Side chain by side chain: a nanobody against a DUF433 protein

The target was a bacterial DUF433 domain-containing protein: MTQAAIKTLHPHIDARADYCGGHPIITGTKFPVHSVVNYVLRQGLSPEELVKEFSHLTLAQVYDALSYYYDHKEEIDRELDESTEDKLRAAKHI

The starting binder was a 121-residue nanobody: EVQLLESGGGLVQPGGSLRLSCAASGFFSGDALLSWVRQAPGKGPEWVSGIFRRGDEPYYADSVKGRFTISRDNSKNTLYLQMNSLRAEDTAVYYCARFDFDYYGNYIYYRGQGTLVTVSS

Folding the sequences together gives this model.
């Protein structure tokens, strides 16, 4: 197994800096990894409940996003904080 | 689908108090900013107060800070706005609102039908 093959631990995650503002997303969607983390780990939705609500996602994608989170925790936690601030800013300037 | 239903509006004298309620139902993002937005006659909408579903920290517009208190009752899935020391300029239709991002990352804003608050002598 080559070094490049090890680097693709998250086949359902697109984390390229030149796409979607550089935020990790589920491949083929605009659904961010931080949103999966928020719904499942912070809201307590099961992965099954999440895919029921967002039917274009698969369980494999959701579990891969959770795995990606644990490999990139500080990055994703920072993105969650930024999303929170963006919502507040948008609300205040309605 | 999220549904938001406001209640508790009415006529009150200056200096008085009212408590608004918002019954929320449907799927509810944990990072949604739950808010009260008001619109006075002939004016644009004004964000009044908000609280994130996950967070405990309330946020207020400067115009209401110290007079209004936002809160939630998780057992009833209800958002509240306690309005004290009311002034004539607080007269408006008050909406329960939700600010979030959809799964495409687009900003979304939902509001209910509103409840009228009239502050008049």
């Amino acid at each position: 197994m080559t070094q490049a093959a090890i680097k693709t631990l998250h086949p359902h995650i697109d984390a390229r800096a030149d796409y979607c503002g550089g935020h990790p997303i589920i491949t083929g969607t605009k659904f961010p990894v931080h949103s999966v983390v928020n719904y499942v780990l912070r809201q307590g939705l099961s992965p099954e409940e999440l895919v029921k609500e967002f039917s274009h996602l698969t369980l494999a994608q959701v579990y891969d996003a959770l795995s990606y989170y644990y490999d990139h925790k500080e990055e994703i936690d920072r993105e969650l904080d930024e999303s929170t601030e963006d919502k507040l800013r948008a609300a205040k300037h309605i | 689908e999220v549904q938001l239903l406001e209640s508790g509006g009415g006529l009150v004298q200056p200096g008085g108090s009212l408590r608004l309620s918002c019954a929320a139902s449907g799927f509810f993002s944990g990072d949604a900013l739950l808010s009260w937005v008001r619109q006075a006659p002939g004016k644009g909408p004004e964000w009044v107060s908000g609280i994130f579903r996950r967070g405990d920290e309330p946020y207020y517009a400067d115009s209401v800070k110290g007079r209004f208190t936002i809160s939630r009752d998780n057992s009833k899935n209800t958002l509240y706005l306690q309005m004290n020391s009311l002034r004539a300029e607080d007269t408006a239709v008050y909406y329960c609102a939700r600010f979030d991002f959809d799964y495409y990352g687009n900003y979304i804003y939902y509001r209910g039908q509103g409840t009228l608050v009239t502050v008049s002598s």

The site was mostly helical. One part included the target's Phe31, Tyr39, Gln43 and Phe54, and another ran from Thr84 through Lys87 to Ile94 in a loop. Residues are numbered sequentially along each chain, not by an antibody scheme. No experiments stand behind these structures or binding outcomes; all are computed predictions. Each round mutated the best design so far, called the parent.

Round 1 combined F27S and G30I in CDR1, the first binding loop. Phe27 had rested on the target's Glu53 and Phe54, while Gly30's backbone hydrogen-bonded to Gln43. Predicted binding got far better, and this variant became the parent. Ser27 made no lasting contact, but Ile30 lay against the target's Tyr39, Leu45 and Glu53. Elsewhere, binder Tyr103 traded target His56 for Pro32 and Tyr39, and binder Asp100 lost its salt bridge to Lys87. The new hydrophobic packing probably helped, though neither mutation was tried alone.

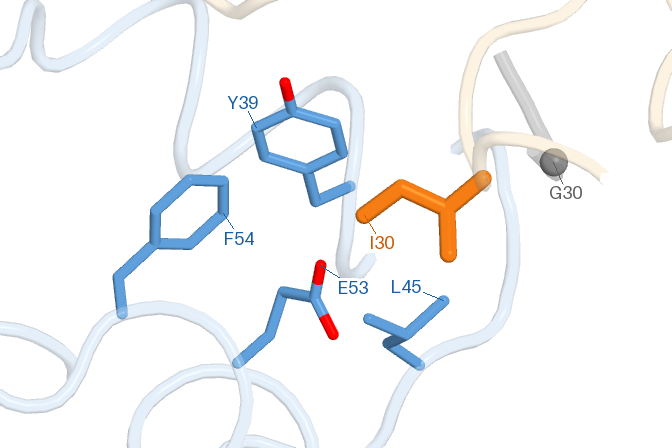
G30I near target Tyr39, Leu45 and Glu53, with the old binder laid onto the new pose, the old side chain gray, the new one orange and target residues blue. These views use one predicted model apiece and draw its polar contacts as dashes; the discussion ignores those that don't recur across predictions.

Round 2 tried D31I in CDR1, where Asp31 had a hydrogen bond to target Gln43 and a salt bridge to Lys87. The modelled complex seemed about as tightly bound, and the parent stayed. Ile31 leaned on the target's Tyr39 and Lys87, so nonpolar contact may have offset the lost polar bonds.

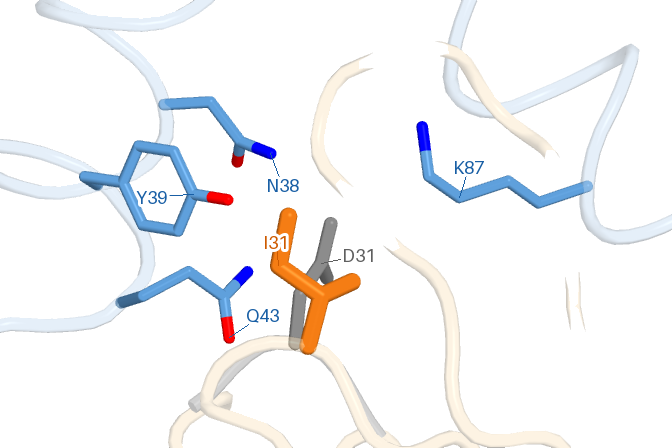
D31I among target Asn38, Tyr39, Gln43 and Lys87.

Round 3 put F52D into CDR2, replacing a ring that sat against target Lys87. The parent was predicted to be the better binder by far. The variant could not be placed reliably on the target. Aspartate can pair with lysine's charged tip, but the ring's value may have lain in covering its hydrocarbon stem.

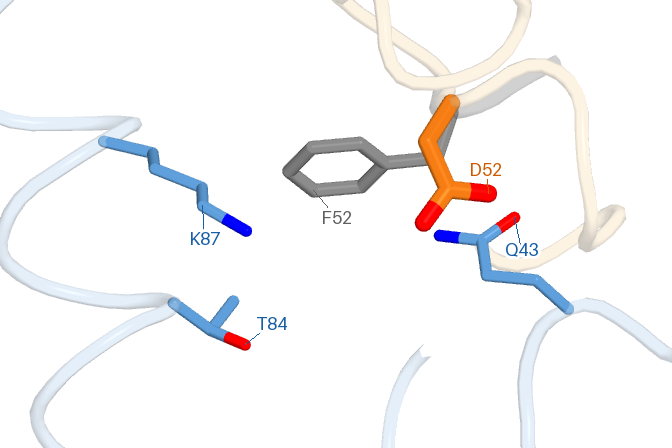
F52D laid onto the parent's pose, near target Gln43, Thr84 and Lys87.

Round 4 reversed a CDR2 charge with R54E. Arg54 had touched the target's Gln43 and Leu45 and hydrogen-bonded to the Gln43 backbone. Predicted binding stayed roughly where it was, and arginine was kept. Glu54 touched only Gln43, and binder Asp31 lost its bond to that residue. A positive charge here was apparently not essential.

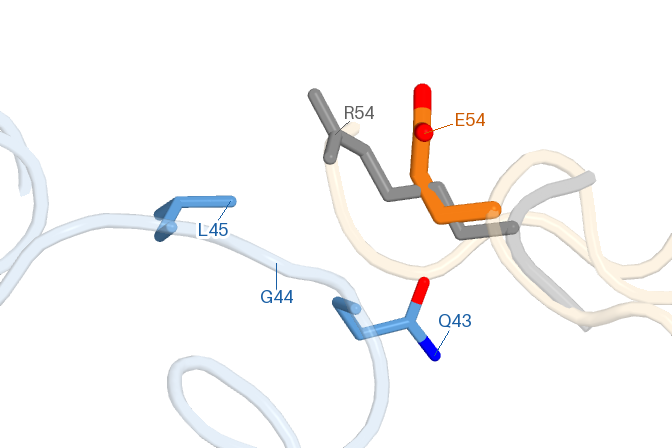
R54E beside target Gln43, Gly44 and Leu45.

Round 5 returned to the ring on target Lys87 with F52T. The computed complex seemed far more loosely bound, with no dependable pose. Since neutral threonine fared like aspartate, losing the large aromatic surface was the likelier problem in both cases.

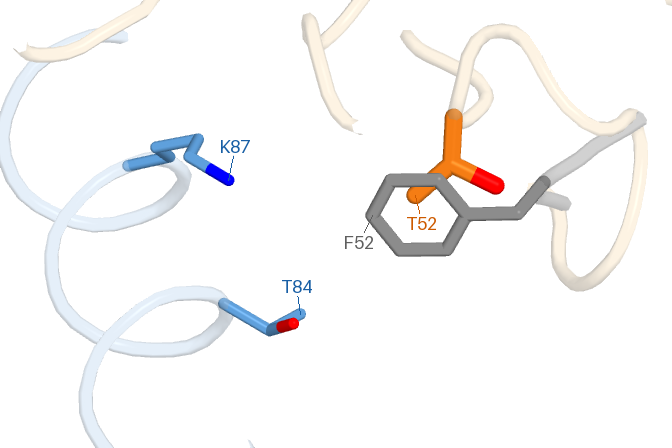
F52T near target Thr84 and Lys87.

Round 6 tried I30L, swapping in an isomer where Ile30 met the target's Tyr39, Leu45 and Glu53. The parent remained the better predicted binder. Leu30 kept those neighbors and added target Phe54, but binder Tyr103 lost its packing against Tyr39. Isoleucine branches closer to the backbone, a shape that may have fitted the surroundings better.

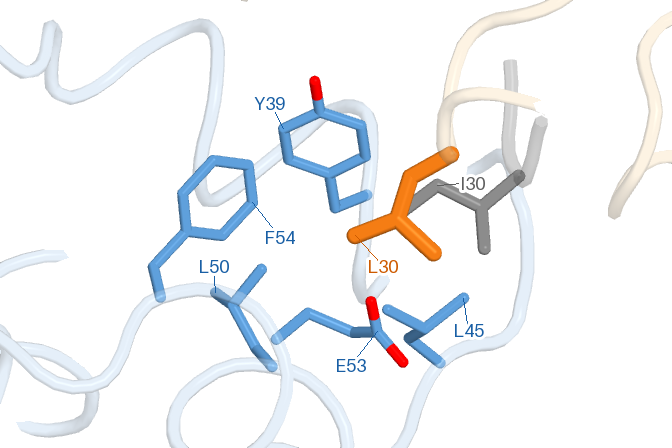
I30L among target Tyr39, Leu45, Glu53 and Phe54.

Round 7 introduced G55E in CDR2, where glycine had no consistent contact with the target. Predicted binding got better, and the mutation was carried forward. Glu55 reached the target's Arg42 and Gln43 and hydrogen-bonded to the latter. It likely helped by extending the interface, with an acid well suited to the nearby arginine.

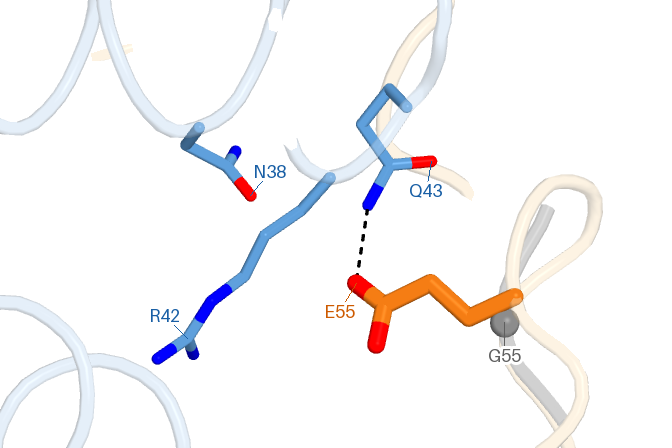
G55E near target Asn38, Arg42 and Gln43.

Round 8 paired D31N with Y103R in CDR3. In this parent, Asp31 bonded to target Asn38 and Lys87. Tyr103 nestled among the target's Phe31, Pro32, Tyr39 and Phe54, its backbone hydrogen-bonding to Ser35 and Tyr39. The modelled complex seemed far looser. Asn31 hydrogen-bonded to target Asn38, Tyr39 and Gln43 but lacked the salt bridge, and Arg103 retained only Phe31. A charge probably suited that aromatic patch poorly, though either mutation could have contributed.

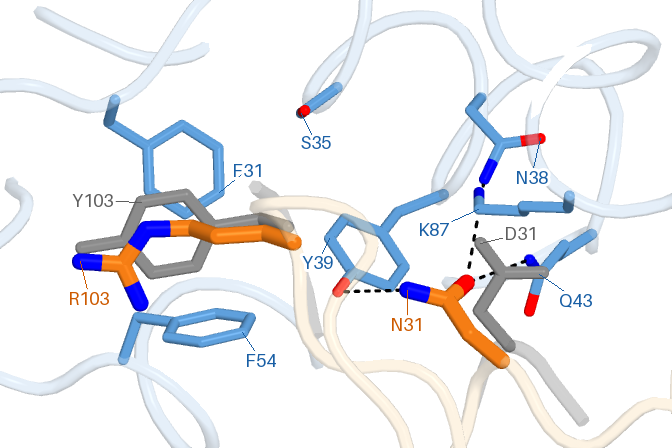
D31N and Y103R with target Phe31, Asn38, Tyr39, Phe54 and Lys87.

Round 9 combined R54W, at the contact with target Gln43 and Leu45, and F101R, replacing a CDR3 ring on target Lys87. The parent was expected to bind far better. No trustworthy pose emerged. Arginine beside lysine could be repulsive, but the bulky tryptophan could not be ruled out.

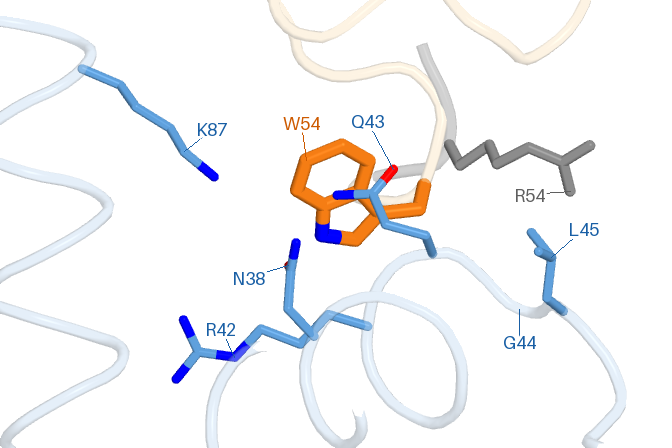
R54W laid onto the parent's pose, near target Arg42, Gln43 and Leu45.

Round 10 made F101E and Y107M in CDR3, whose rings had touched target Lys87 and Ala90, respectively. Predicted binding got much worse. Glu101 stayed against Lys87 and hydrogen-bonded to target Ser83, while Met107 met Asp86, Lys87 and Ala90. However, the pose shifted and binder Ile30 lost its packing, which may have outweighed the local gains.

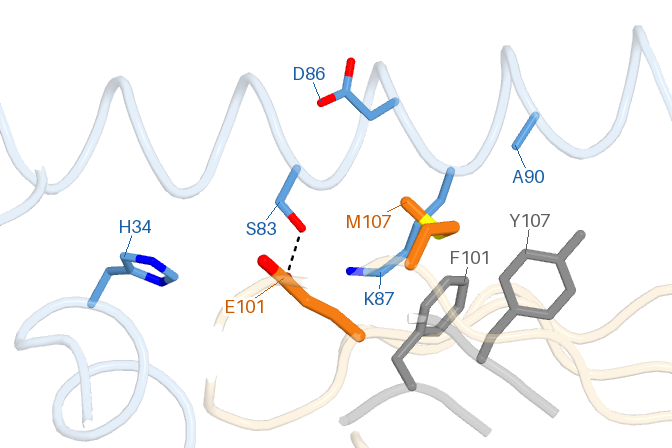
F101E and Y107M near target Ser83, Asp86, Lys87 and Ala90.

Round 11 tried Y103E alone, at the patch around target Phe31, Tyr39 and Phe54. The computed complex seemed more loosely bound. Glu103 kept Phe31, Phe54 and the backbone bond to Ser35, but let go of Pro32 and Tyr39. Taking a carboxylate out of water to sit among rings was probably costly.

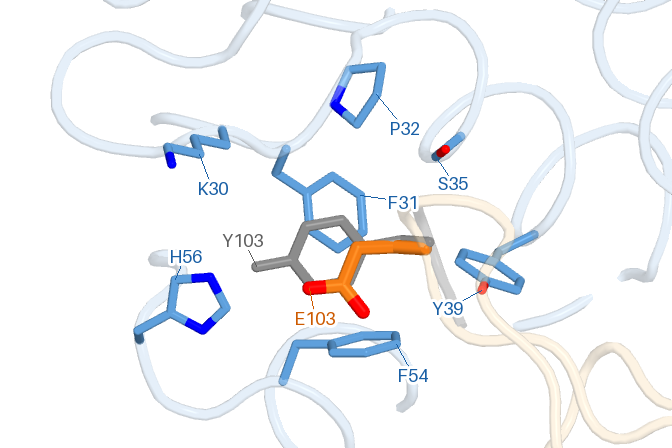
Y103E among target Phe31, Pro32, Ser35, Tyr39 and Phe54.

Round 12 used I30A to shorten the side chain touching target Tyr39, Leu45 and Glu53. The parent was the far stronger predicted binder. Ala30 reached only Tyr39, binder Arg54 lost its bond to Gln43, and binder Tyr103 no longer packed against Tyr39. A methyl group seemed a poor stand-in for isoleucine's reach.

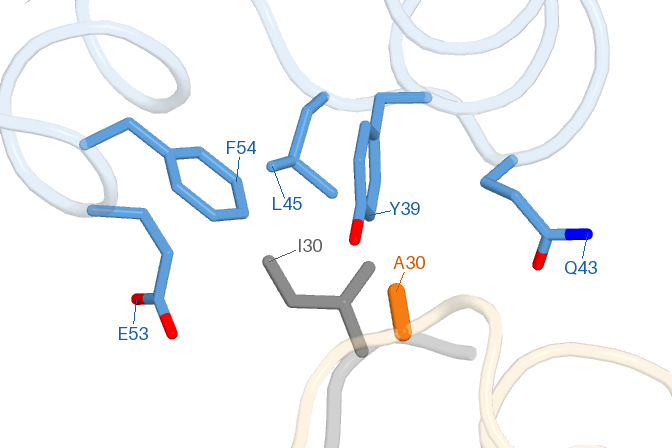
I30A near target Tyr39, Leu45 and Glu53.

Round 13 removed that same side chain with I30G and added R54F at the contact with target Gln43 and Leu45. Predicted binding got worse. Gly30 only grazed target Tyr39 and Gln43, and the binder's new Phe54 rested on Gln43. Lost packing again seemed a likely cause, though the contacts did not explain why this pair cost less than alanine alone.

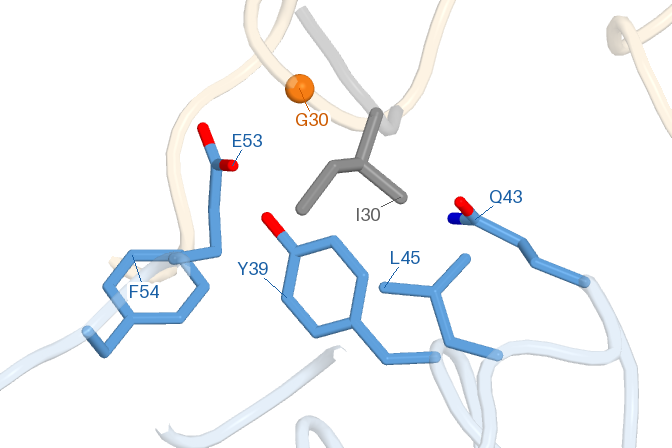
I30G near target Tyr39, Gln43 and Leu45.

Round 14 tried F101L, exchanging the ring on target Lys87 for another hydrophobic group. The modelled complex seemed far more loosely bound, and its pose was uncertain. As every replacement here had accompanied a large drop, phenylalanine's broad, flat face probably mattered beyond simple greasiness.

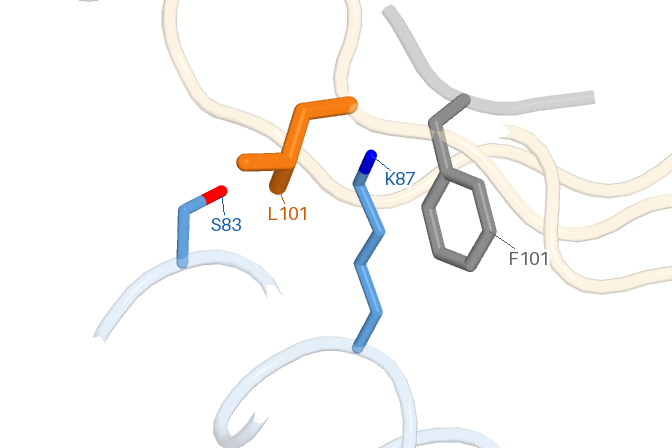
F101L near target Ser83 and Lys87.

Round 15 made Y103P, where tyrosine lay among target Phe31, Pro32, Tyr39 and Phe54. The variant was predicted to outperform the parent and took its place. Pro103 held on to Phe31, Tyr39, Phe54 and the backbone bond to Ser35. It added no contacts to explain the gain, but its rigid, nonpolar ring may have steadied the loop.

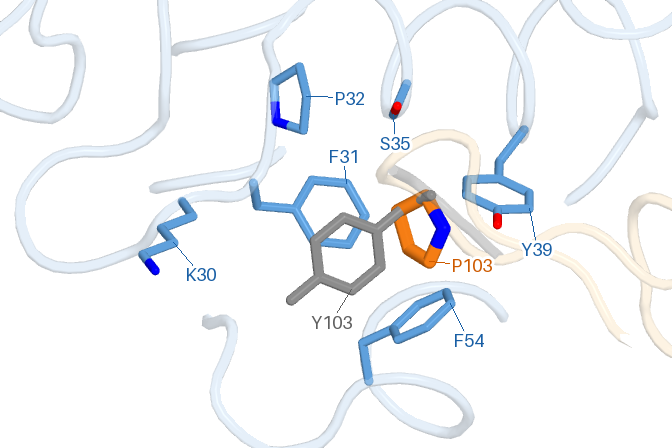
Y103P among target Phe31, Ser35, Tyr39 and Phe54.

Round 16 tried P103I at that same aromatic patch. The computed complex seemed more loosely bound, so proline stayed. Ile103 touched the same rings and target Ser35, but the backbone hydrogen bond was gone, and binder Tyr104 slipped off target Pro32. That suggested loop shape mattered as well as nonpolar character.

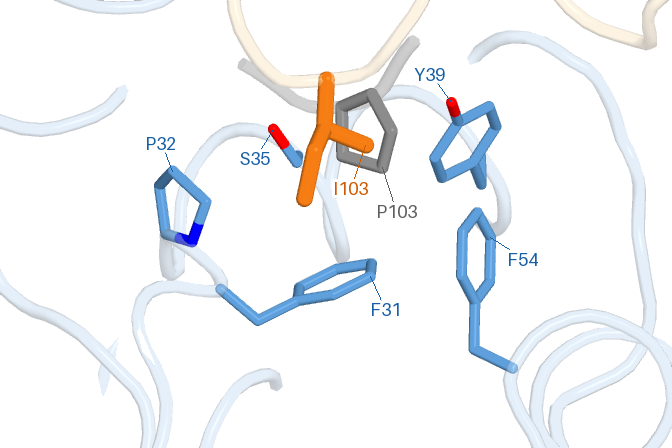
P103I among target Phe31, Pro32, Ser35, Tyr39 and Phe54.

The top-ranked variant came from round 15. It carried F27S, G30I, G55E and Y103P, had a confidently modelled interface, and was predicted to bind far better than the start.

Its sequence was: EVQLLESGGGLVQPGGSLRLSCAASGSFSIDALLSWVRQAPGKGPEWVSGIFRREDEPYYADSVKGRFTISRDNSKNTLYLQMNSLRAEDTAVYYCARFDFDPYGNYIYYRGQGTLVTVSS

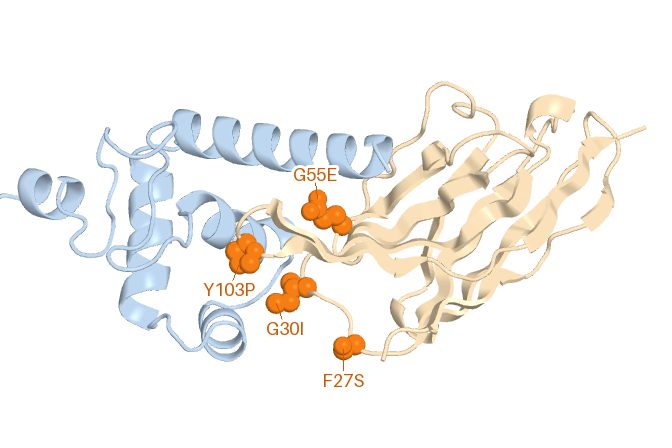
The whole final complex, with the target pale blue, the binder pale orange and side chains that differ from the start as orange spheres.

Against this target, the predictions favored isoleucine at binder position 30, on the target's Tyr39, Leu45 and Glu53, and phenylalanines at 52 and 101, against Lys87. They also favored glutamate at 55, bonding to target Gln43, and proline at 103, among the target's Phe31, Tyr39 and Phe54. Binder positions 31 and 54 were more forgiving, each accepting a very different side chain. The changes to avoid were removing either phenylalanine ring, shrinking or reshaping Ile30, and putting a charge at 103, where even nonpolar isoleucine fell short of proline.